Mutating a nanobody against 5'-methylthioadenosine phosphorylase

The starting design is a 125-residue nanobody set against a largely helical surface of 5'-methylthioadenosine phosphorylase from Alphaproteobacteria, possibly a single domain of it. All structures and outcomes here are computed, not measured.

Target: MKRLIFALAATLTTGTAAADGFVMGAGRWTCEQVLTIAAQAEGSEFEQLAGWLMGFWSHATFQRETRFIDIVEDVGGRGIFDATMGECQRAPGDTQLYIVSRSMIENTK

Starting design: QVQLVESGGGLVQAGGSLRLACIASGRTYTIYEMAWFRQAPGKEREFVAAITIPWGDTYYGESVKGRFTISRDNAKNTVYLQMNRLKPEDTAVYFCAARGYNDNDDLGPEDFDFWGQGTQVTVSS

This is the structural model for those sequences.
Amino acid sequence: MKRLIFALAATLTTGTAAADGFVMGAGRWTCEQVLTIAAQAEGSEFEQLAGWLMGFWSHATFQRETRFIDIVEDVGGRGIFDATMGECQRAPGDTQLYIVSRSMIENTK
Amino acid sequence: QVQLVESGGGLVQAGGSLRLACIASGRTYTIYEMAWFRQAPGKEREFVAAITIPWGDTYYGESVKGRFTISRDNAKNTVYLQMNRLKPEDTAVYFCAARGYNDNDDLGPEDFDFWGQGTQVTVSS
């Protein structure tokens, strides 16, 4: 059963925008905010931060090679959280979380 | 930076209990882990207990396991050490230590970046 999704294929022919992204949720927060939330270690913002990070990295594993997937599995959600906080400590305080996260994913090989 | 101030030290009889507190101030949001170390006269600084701030995971030195309990109150930037069934061998200066997020899991004194001035605990027979 092979059916083409003709409407989506037609819309894809218009765009150079495929390289651009749109960030929602905790990914828009700054490193200063993120570190403050991590220090509280509880509450809805802490859960949103942890959930956003795990979701963002989970998606990345569908786009990357087996070595990347193995690293993410080995490091785990807490490890990614802690490593991200470490990068945020080194970044300017107004750096957005998604920028740090994208850089970490890109540099994980 | 981070500053640490210990309190709660004192004199106690063997078998007794004591509760130490360590209050962090400054850039406390950079703290990943807080720990207690102790140093008896003429001895090297010894790991006692540690707790991770975001996760609350605890670690204990073998000589204190089952007798000491580390806990945290993140709202007050405070870590506690509950010391029960104290022995004369527990006599030492107790130091609070802290470190930020890094890749090092080791619990040696060299692995911690910030230190308090220490509080004396003396356990008499």
């Amino acid at each position: 059963m092979k059916r083409l999704i003709f409407a989506l294929a037609a819309t894809l022919t218009t765009g150079t925008a495929a390289a651009d992204g749109f960030v929602m949720g905790a990914g828009r927060w700054t490193c200063e905010q993120v570190l403050t939330i991590a220090a509280q270690a509880e509450g809805s913002e802490f859960e949103q931060l942890a959930g956003w990070l795990m979701g963002f990295w989970s998606h990345a594993t569908f786009q990357r090679e087996t070595r990347f997937i193995d690293i993410v599995e080995d490091v785990g959600g807490r490890g990614i959280f802690d490593a991200t906080m470490g990068e945020c400590q080194r970044a300017p305080g107004d750096t957005q979380l998604y920028i740090v996260s994208r850089s970490m994913i890109e540099n994980t090989k | 930076q981070v500053q640490l101030v210990e309190s709660g030290g004192g004199l106690v009889q063997a078998g007794g209990s004591l509760r130490l507190a360590c209050i962090a101030s400054g850039r406390t949001y950079t703290i990943y882990e807080m720990a207690w170390f102790r140093q008896a006269p003429g001895k090297e600084r010894e790991f006692v207990a540690a707790i991770t701030i975001p996760w609350g995971d605890t670690y204990y030195g073998e000589s204190v396991k089952g007798r000491f309990t580390i806990s945290r109150d993140n709202a007050k930037n405070t870590v506690y050490l509950q010391m029960n069934r104290l022995k004369p061998e527990d006599t030492a200066v107790y130091f609070c230590a802290a470190r930020g997020y890094n890749d090092n899991d080791d619990l040696g004194p060299e692995d911690f970046d910030f230190w308090g001035q220490g509080t004396q605990v003396t356990v008499s027979s």

Numbering is sequential along each chain. In the binder's CDR1 loop, Tyr29 rests on target Leu35, while Thr30 and Tyr32 hydrogen-bond to target Gln89 and Asp82, respectively. In CDR2, Trp55 lies against target Phe46, Arg78 and Phe81, and Asp57 forms a salt bridge with that arginine. In CDR3, Tyr101 covers target Asp82, Met85 and Gln89. Each trial mutates the working design, meaning the best binder so far.

Trial 1. What happens on changing tyrosine 32 to isoleucine, tryptophan 55 to histidine, glycine 100 to alanine and tyrosine 101 to aspartate? All three aromatics contact target Asp82, and Gly100 grazes target Gln89. Result: The variant ranks far worse, with no reliable pose. Lost aromatic surface and a new negative charge near Asp82 are plausible causes, but no mutation is isolated.

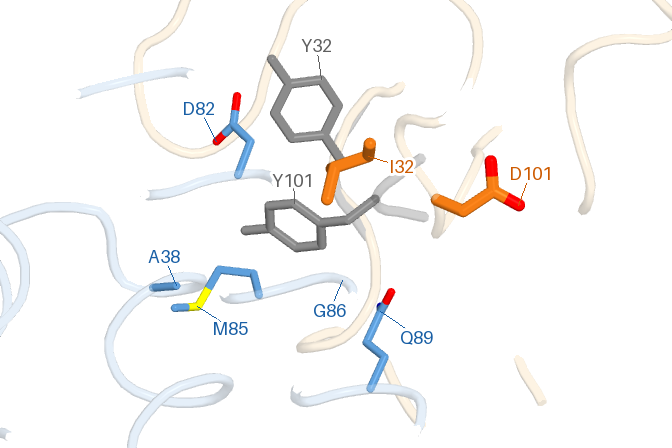
Tyrosine 101 to aspartate and tyrosine 32 to isoleucine, overlaid on the earlier pose near Asp82, Met85 and Gln89, with old side chains gray, new ones orange and target residues blue. Throughout, dashed lines are the polar contacts of just the one model drawn; a bond that most other predictions lack is treated as absent in the text.

Trial 2. Thr52 in CDR2 makes no lasting target contact. What does threonine 52 to arginine do? Result: The modelled interface deteriorates sharply, leaving the binder's placement uncertain. Contacts do not explain this; a long, charged side chain may disturb the loop carrying Trp55.

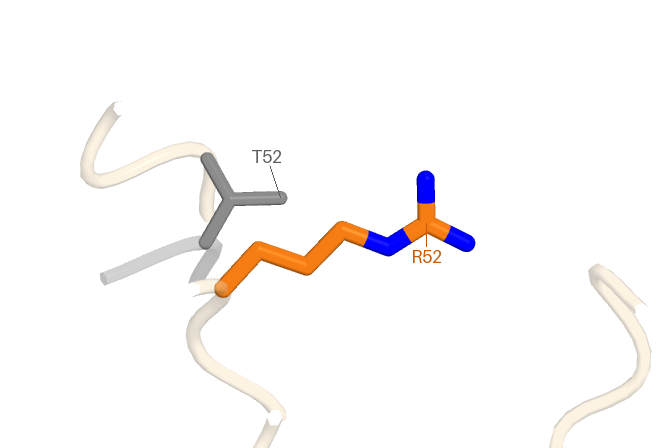
Threonine 52 to arginine, with no target residue close enough to draw.

Trial 3. Tyr29 leans on target Leu35. How does tyrosine 29 to phenylalanine fare? Result: Predicted binding is greatly reduced, and no dependable pose emerges. Phenylalanine should also suit a leucine neighbour, so the known contact offers no explanation.

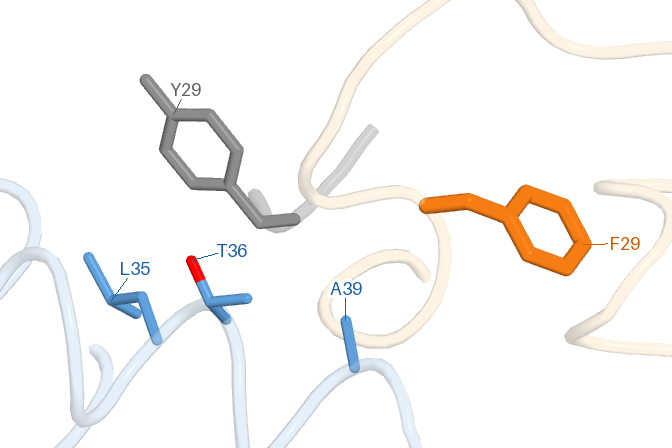
Tyrosine 29 to phenylalanine, overlaid on the earlier pose near target Leu35, Thr36 and Ala39.

Trial 4. Tyr101 lies across target Asp82, Met85 and Gln89, with a backbone hydrogen bond to the last. What follows from tyrosine 101 to phenylalanine? Result: The mutation is predicted to destabilize the complex severely, and the pose becomes uncertain. Only a hydroxyl is removed, so that group may matter, although the contacts do not show how.

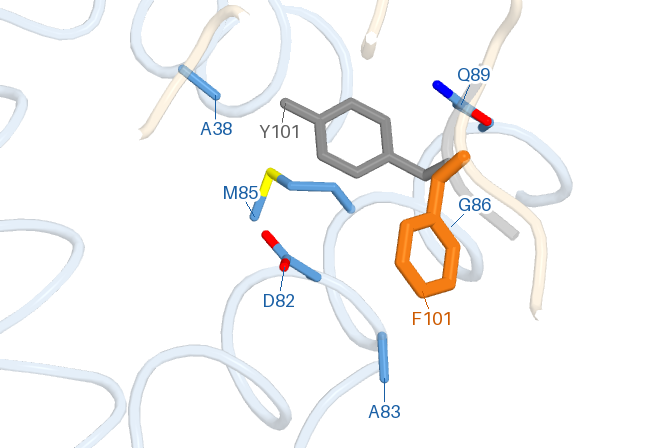
Tyrosine 101 to phenylalanine beside target Asp82, Met85, Gly86 and Gln89.

Trial 5. What about aspartate 57 to tryptophan with tyrosine 101 to isoleucine? Asp57 pairs with target Arg78, and Tyr101 covers the patch around target Met85. Result: The variant is far inferior by the score and cannot be placed reliably. Losing the charge, the tyrosine ring or both could be responsible.

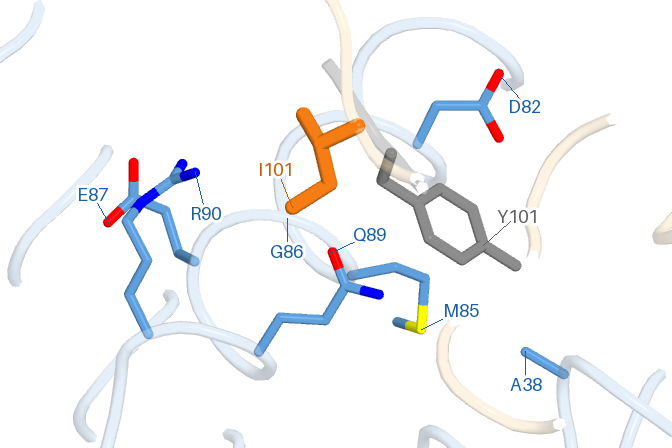
Tyrosine 101 to isoleucine, overlaid on the earlier pose near target Asp82, Met85 and Gln89.

Trial 6. Thr30 makes a backbone hydrogen bond to target Gln89. What is the effect of threonine 30 to glycine? Result: Predicted binding is essentially unchanged, and the mutation is not kept. Glycine makes the same bond, suggesting that the threonine side chain adds little here.

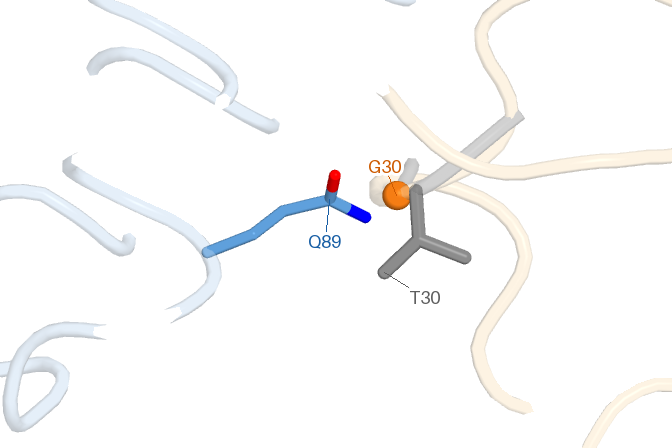
Threonine 30 to glycine beside target Gln89.

Trial 7. Asp57 forms the salt bridge to target Arg78. How does aspartate 57 to tyrosine, alone, compare? Result: It ranks much worse and yields no trustworthy pose. A bulky, neutral ring probably cannot replace a compact carboxylate opposite the positive arginine.

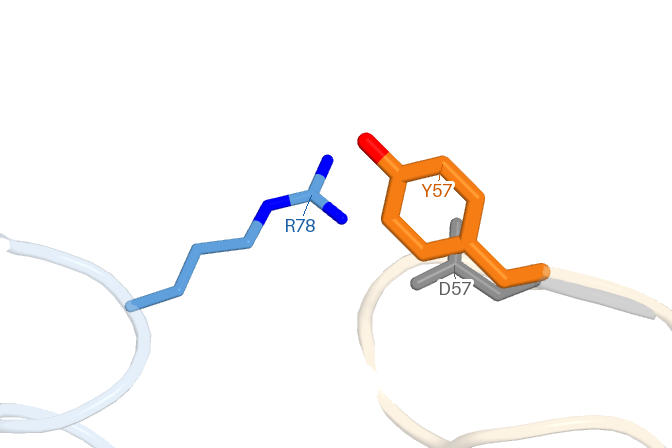
Aspartate 57 to tyrosine, overlaid on the earlier pose near target Arg78.

Trial 8. Asp106 in CDR3 has no steady contact with the target. What does aspartate 106 to glycine do? Result: The modelled interface improves, and this becomes the working design. Gly106 makes no steady contact either, but binder Thr30 now packs against target Gln89, and binder Asn74 meets target Gln40, hydrogen-bonding to its backbone. Binder Tyr101 loses its backbone bond to Gln89. Added flexibility or the removed charge may let the binder settle differently.

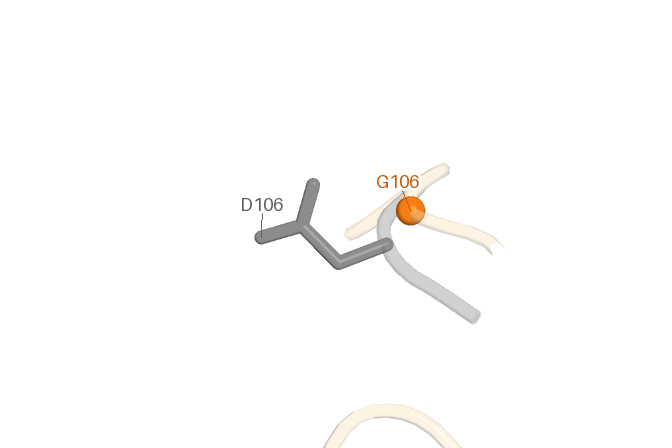
Aspartate 106 to glycine, with no target residue within drawing range.

Trial 9. Tyr29 still rests on target Leu35. What comes of tyrosine 29 to methionine? Result: The variant ranks about level, so the working design stays. Met29 keeps the Leu35 contact, though binder Pro54 parts from target Phe46 and binder Asn74 from target Gln40. A ring appears unnecessary here, and methionine's flexibility may allow a fit that phenylalanine misses.

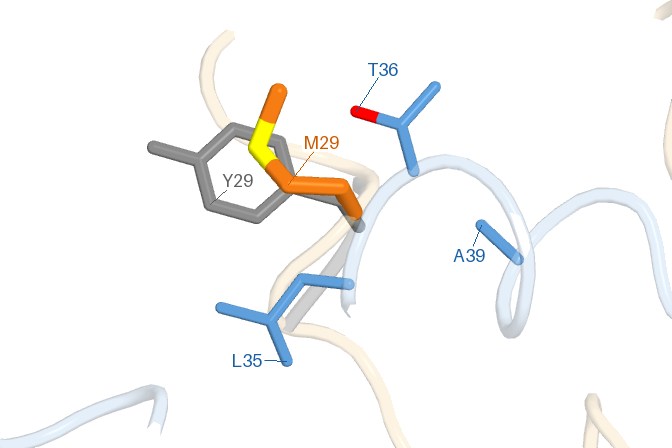
Tyrosine 29 to methionine beside target Leu35, Thr36 and Ala39.

Trial 10. What if tyrosine 29 to histidine, tyrosine 32 to phenylalanine, aspartate 57 to glutamate and tyrosine 101 to phenylalanine are combined? The old residues touch target Leu35, Asp82, Arg78 and the Met85 patch, respectively. Result: Predicted binding is sharply reduced, with no settled pose. Chemically modest changes may add up, although Phe101 alone was already very costly in the starting design.

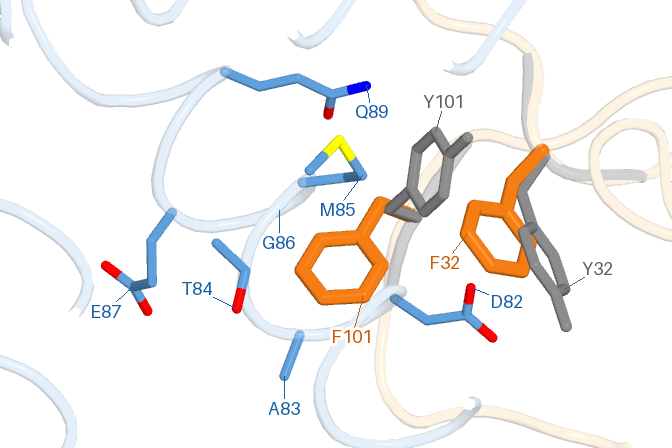
Tyrosine 101 to phenylalanine and tyrosine 32 to phenylalanine, overlaid on the earlier pose near target Asp82, Met85 and Gln89.

Trial 11. Thr30 contacts target Gln89, while Trp55 spans target Phe46, Arg78 and Phe81 and hydrogen-bonds to Asp82. How do threonine 30 to tyrosine and tryptophan 55 to asparagine fare together? Result: The modelled interface deteriorates badly, and the binder's position is unresolved. Asparagine is probably too small and polar to cover two phenylalanines, but Tyr30 may contribute too.

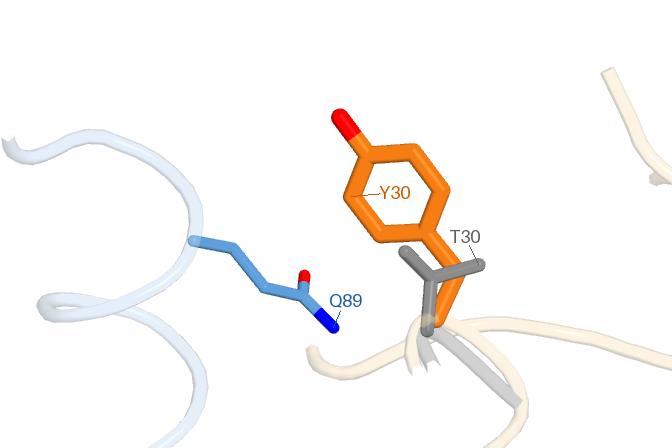
Threonine 30 to tyrosine, overlaid on the earlier pose near target Gln89.

Trial 12. What follows from tyrosine 29 to phenylalanine, threonine 30 to alanine, tyrosine 32 to tryptophan and aspartate 57 to glutamate? The old residues meet target Leu35, Gln89, Asp82 and Arg78, in that order. Result: This set ranks far worse and lacks a credible pose. Phe29 was costly alone earlier, so little can be inferred about the other three.

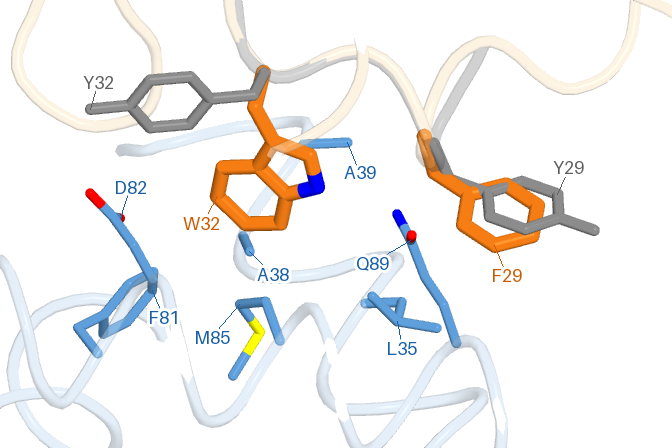
Tyrosine 32 to tryptophan and tyrosine 29 to phenylalanine, overlaid on the earlier pose near target Leu35, Asp82 and Gln89.

Trial 13. Tyr32 packs against and hydrogen-bonds to target Asp82, and Ile53 brushes target Ala39 and Ala41. What do tyrosine 32 to isoleucine and isoleucine 53 to arginine do? Result: The pair is predicted to destabilize the complex strongly, leaving the pose in doubt. Isoleucine offers Asp82 no polar side chain, and arginine may fit poorly beside two alanines; their effects cannot be separated.

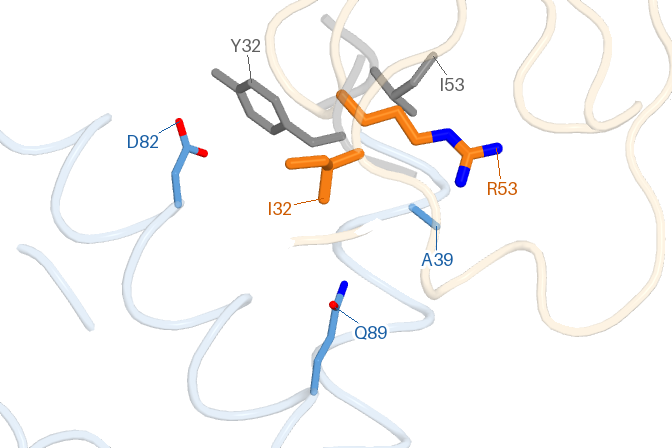
Tyrosine 32 to isoleucine and isoleucine 53 to arginine near target Ala39, Asp82 and Gln89.

Trial 14. How does the binder respond to threonine 30 to aspartate, tyrosine 32 to histidine, proline 54 to lysine and tyrosine 101 to asparagine? The old residues touch target Gln89, Asp82, Phe46 and the Met85 patch, respectively. Result: The variant is much inferior by the score, without a reliable placement. Polar replacements facing greasy Phe46 and Met85 are possible causes.

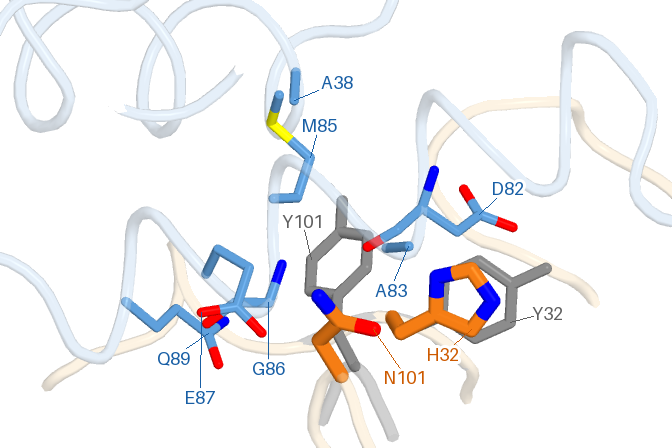
Tyrosine 101 to asparagine and tyrosine 32 to histidine, overlaid on the earlier pose near target Asp82, Met85 and Gln89.

Trial 15. What about tyrosine 29 to methionine, threonine 30 to asparagine, proline 54 to valine and asparagine 102 to glycine? The first three touch target Leu35, Gln89 and Phe46, respectively; Asn102 has no steady partner. Result: Predicted binding is improved, and all four are carried forward. Met29, Asn30 and Val54 pack against the same partners, Gly102 has no steady contact, and binder Tyr101 gains target Gly86. The hydrogen bonds from binder positions 30 and 32 disappear, as does binder Asn74's packing on target Gln40. Nonpolar valine plausibly suits Phe46, but no single mutation can take the credit.

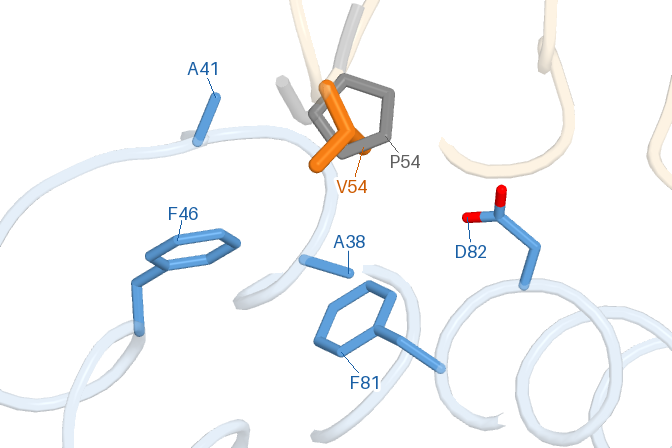
Proline 54 to valine near target Ala38, Ala41, Phe46 and Phe81.

Trial 16. Neither Glu33 in CDR1 nor Asp105 in CDR3 steadily touches the target. What is the effect of glutamate 33 to isoleucine with aspartate 105 to serine? Result: The variant ranks better and becomes the working design. Neither new residue makes a steady contact, so any explanation is indirect. Shedding two negative charges may help the loops settle or ease the approach to target Asp82.

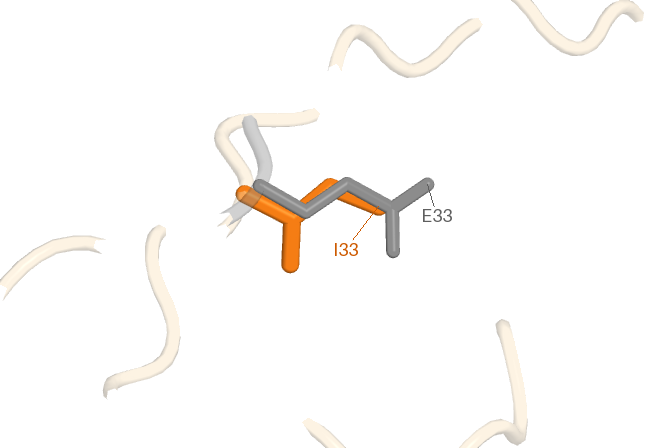
Glutamate 33 to isoleucine, with no target residue near enough to show.

Trial 17. Gly102 now just grazes target Arg90. What does glycine 102 to tyrosine do? Result: The variant is inferior by the score and is set aside, even though Tyr102 packs against target Gln89 and Arg90. The added contact may come at the cost of a favorable loop shape next to binder Tyr101.

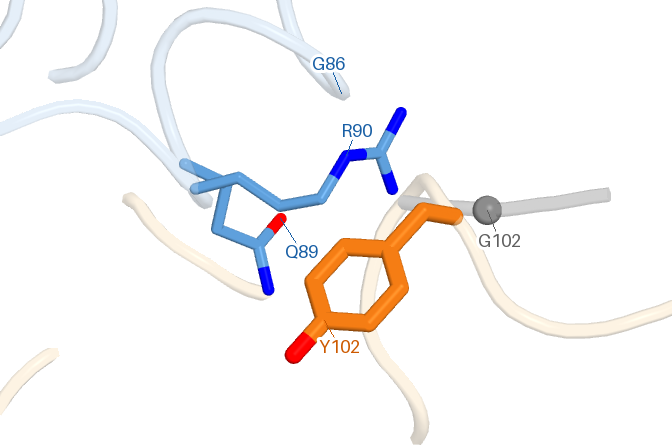
Glycine 102 to tyrosine beside target Gly86, Gln89 and Arg90.

Trial 18. Asp57 still pairs with target Arg78. How does aspartate 57 to leucine fare? Result: Predicted binding is greatly reduced, and no firm pose is found. Leucine is near aspartate in size but uncharged, which points to the lost salt bridge.

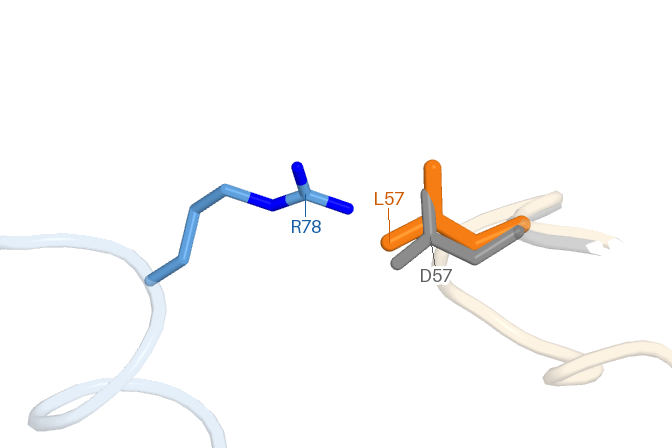
Aspartate 57 to leucine, overlaid on the earlier pose near target Arg78.

The best design overall comes from trial 16 and combines the mutations of trials 8, 15 and 16. It ranks far better than the start, and its interface is predicted with confidence.

Final design: QVQLVESGGGLVQAGGSLRLACIASGRTMNIYIMAWFRQAPGKEREFVAAITIVWGDTYYGESVKGRFTISRDNAKNTVYLQMNRLKPEDTAVYFCAARGYGDNSGLGPEDFDFWGQGTQVTVSS

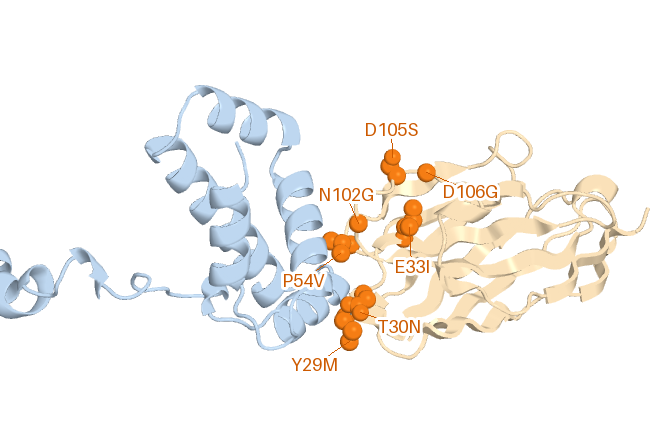
The final complex, with the target pale blue, the binder pale orange and side chains that differ from the start as orange spheres.

The predictions favor three anchors on the binder. Trp55 supplies a broad aromatic face for target Phe46, Arg78 and Phe81 and a hydrogen bond to Asp82, though it is never mutated alone. Asp57 supplies a short acidic partner for target Arg78; glutamate appears only in poorly ranked combinations. Tyr101 covers target Asp82, Met85 and Gly86 and again makes its backbone bond to Gln89 in the final model.

Around these, the models favor methionine or tyrosine at binder position 29 for target Leu35, a small or modest residue at 30 for target Gln89, and nonpolar valine or proline at 54 for target Phe46. Fewer acidic residues in the loops, at 33, 105 and 106, also accompany better rankings. The predictions argue against neutral replacements for Asp57, phenylalanine at 29 or 101, arginine at 52 and tyrosine at 102. Replacing Tyr32 also looks risky, though the evidence comes only from combined mutations.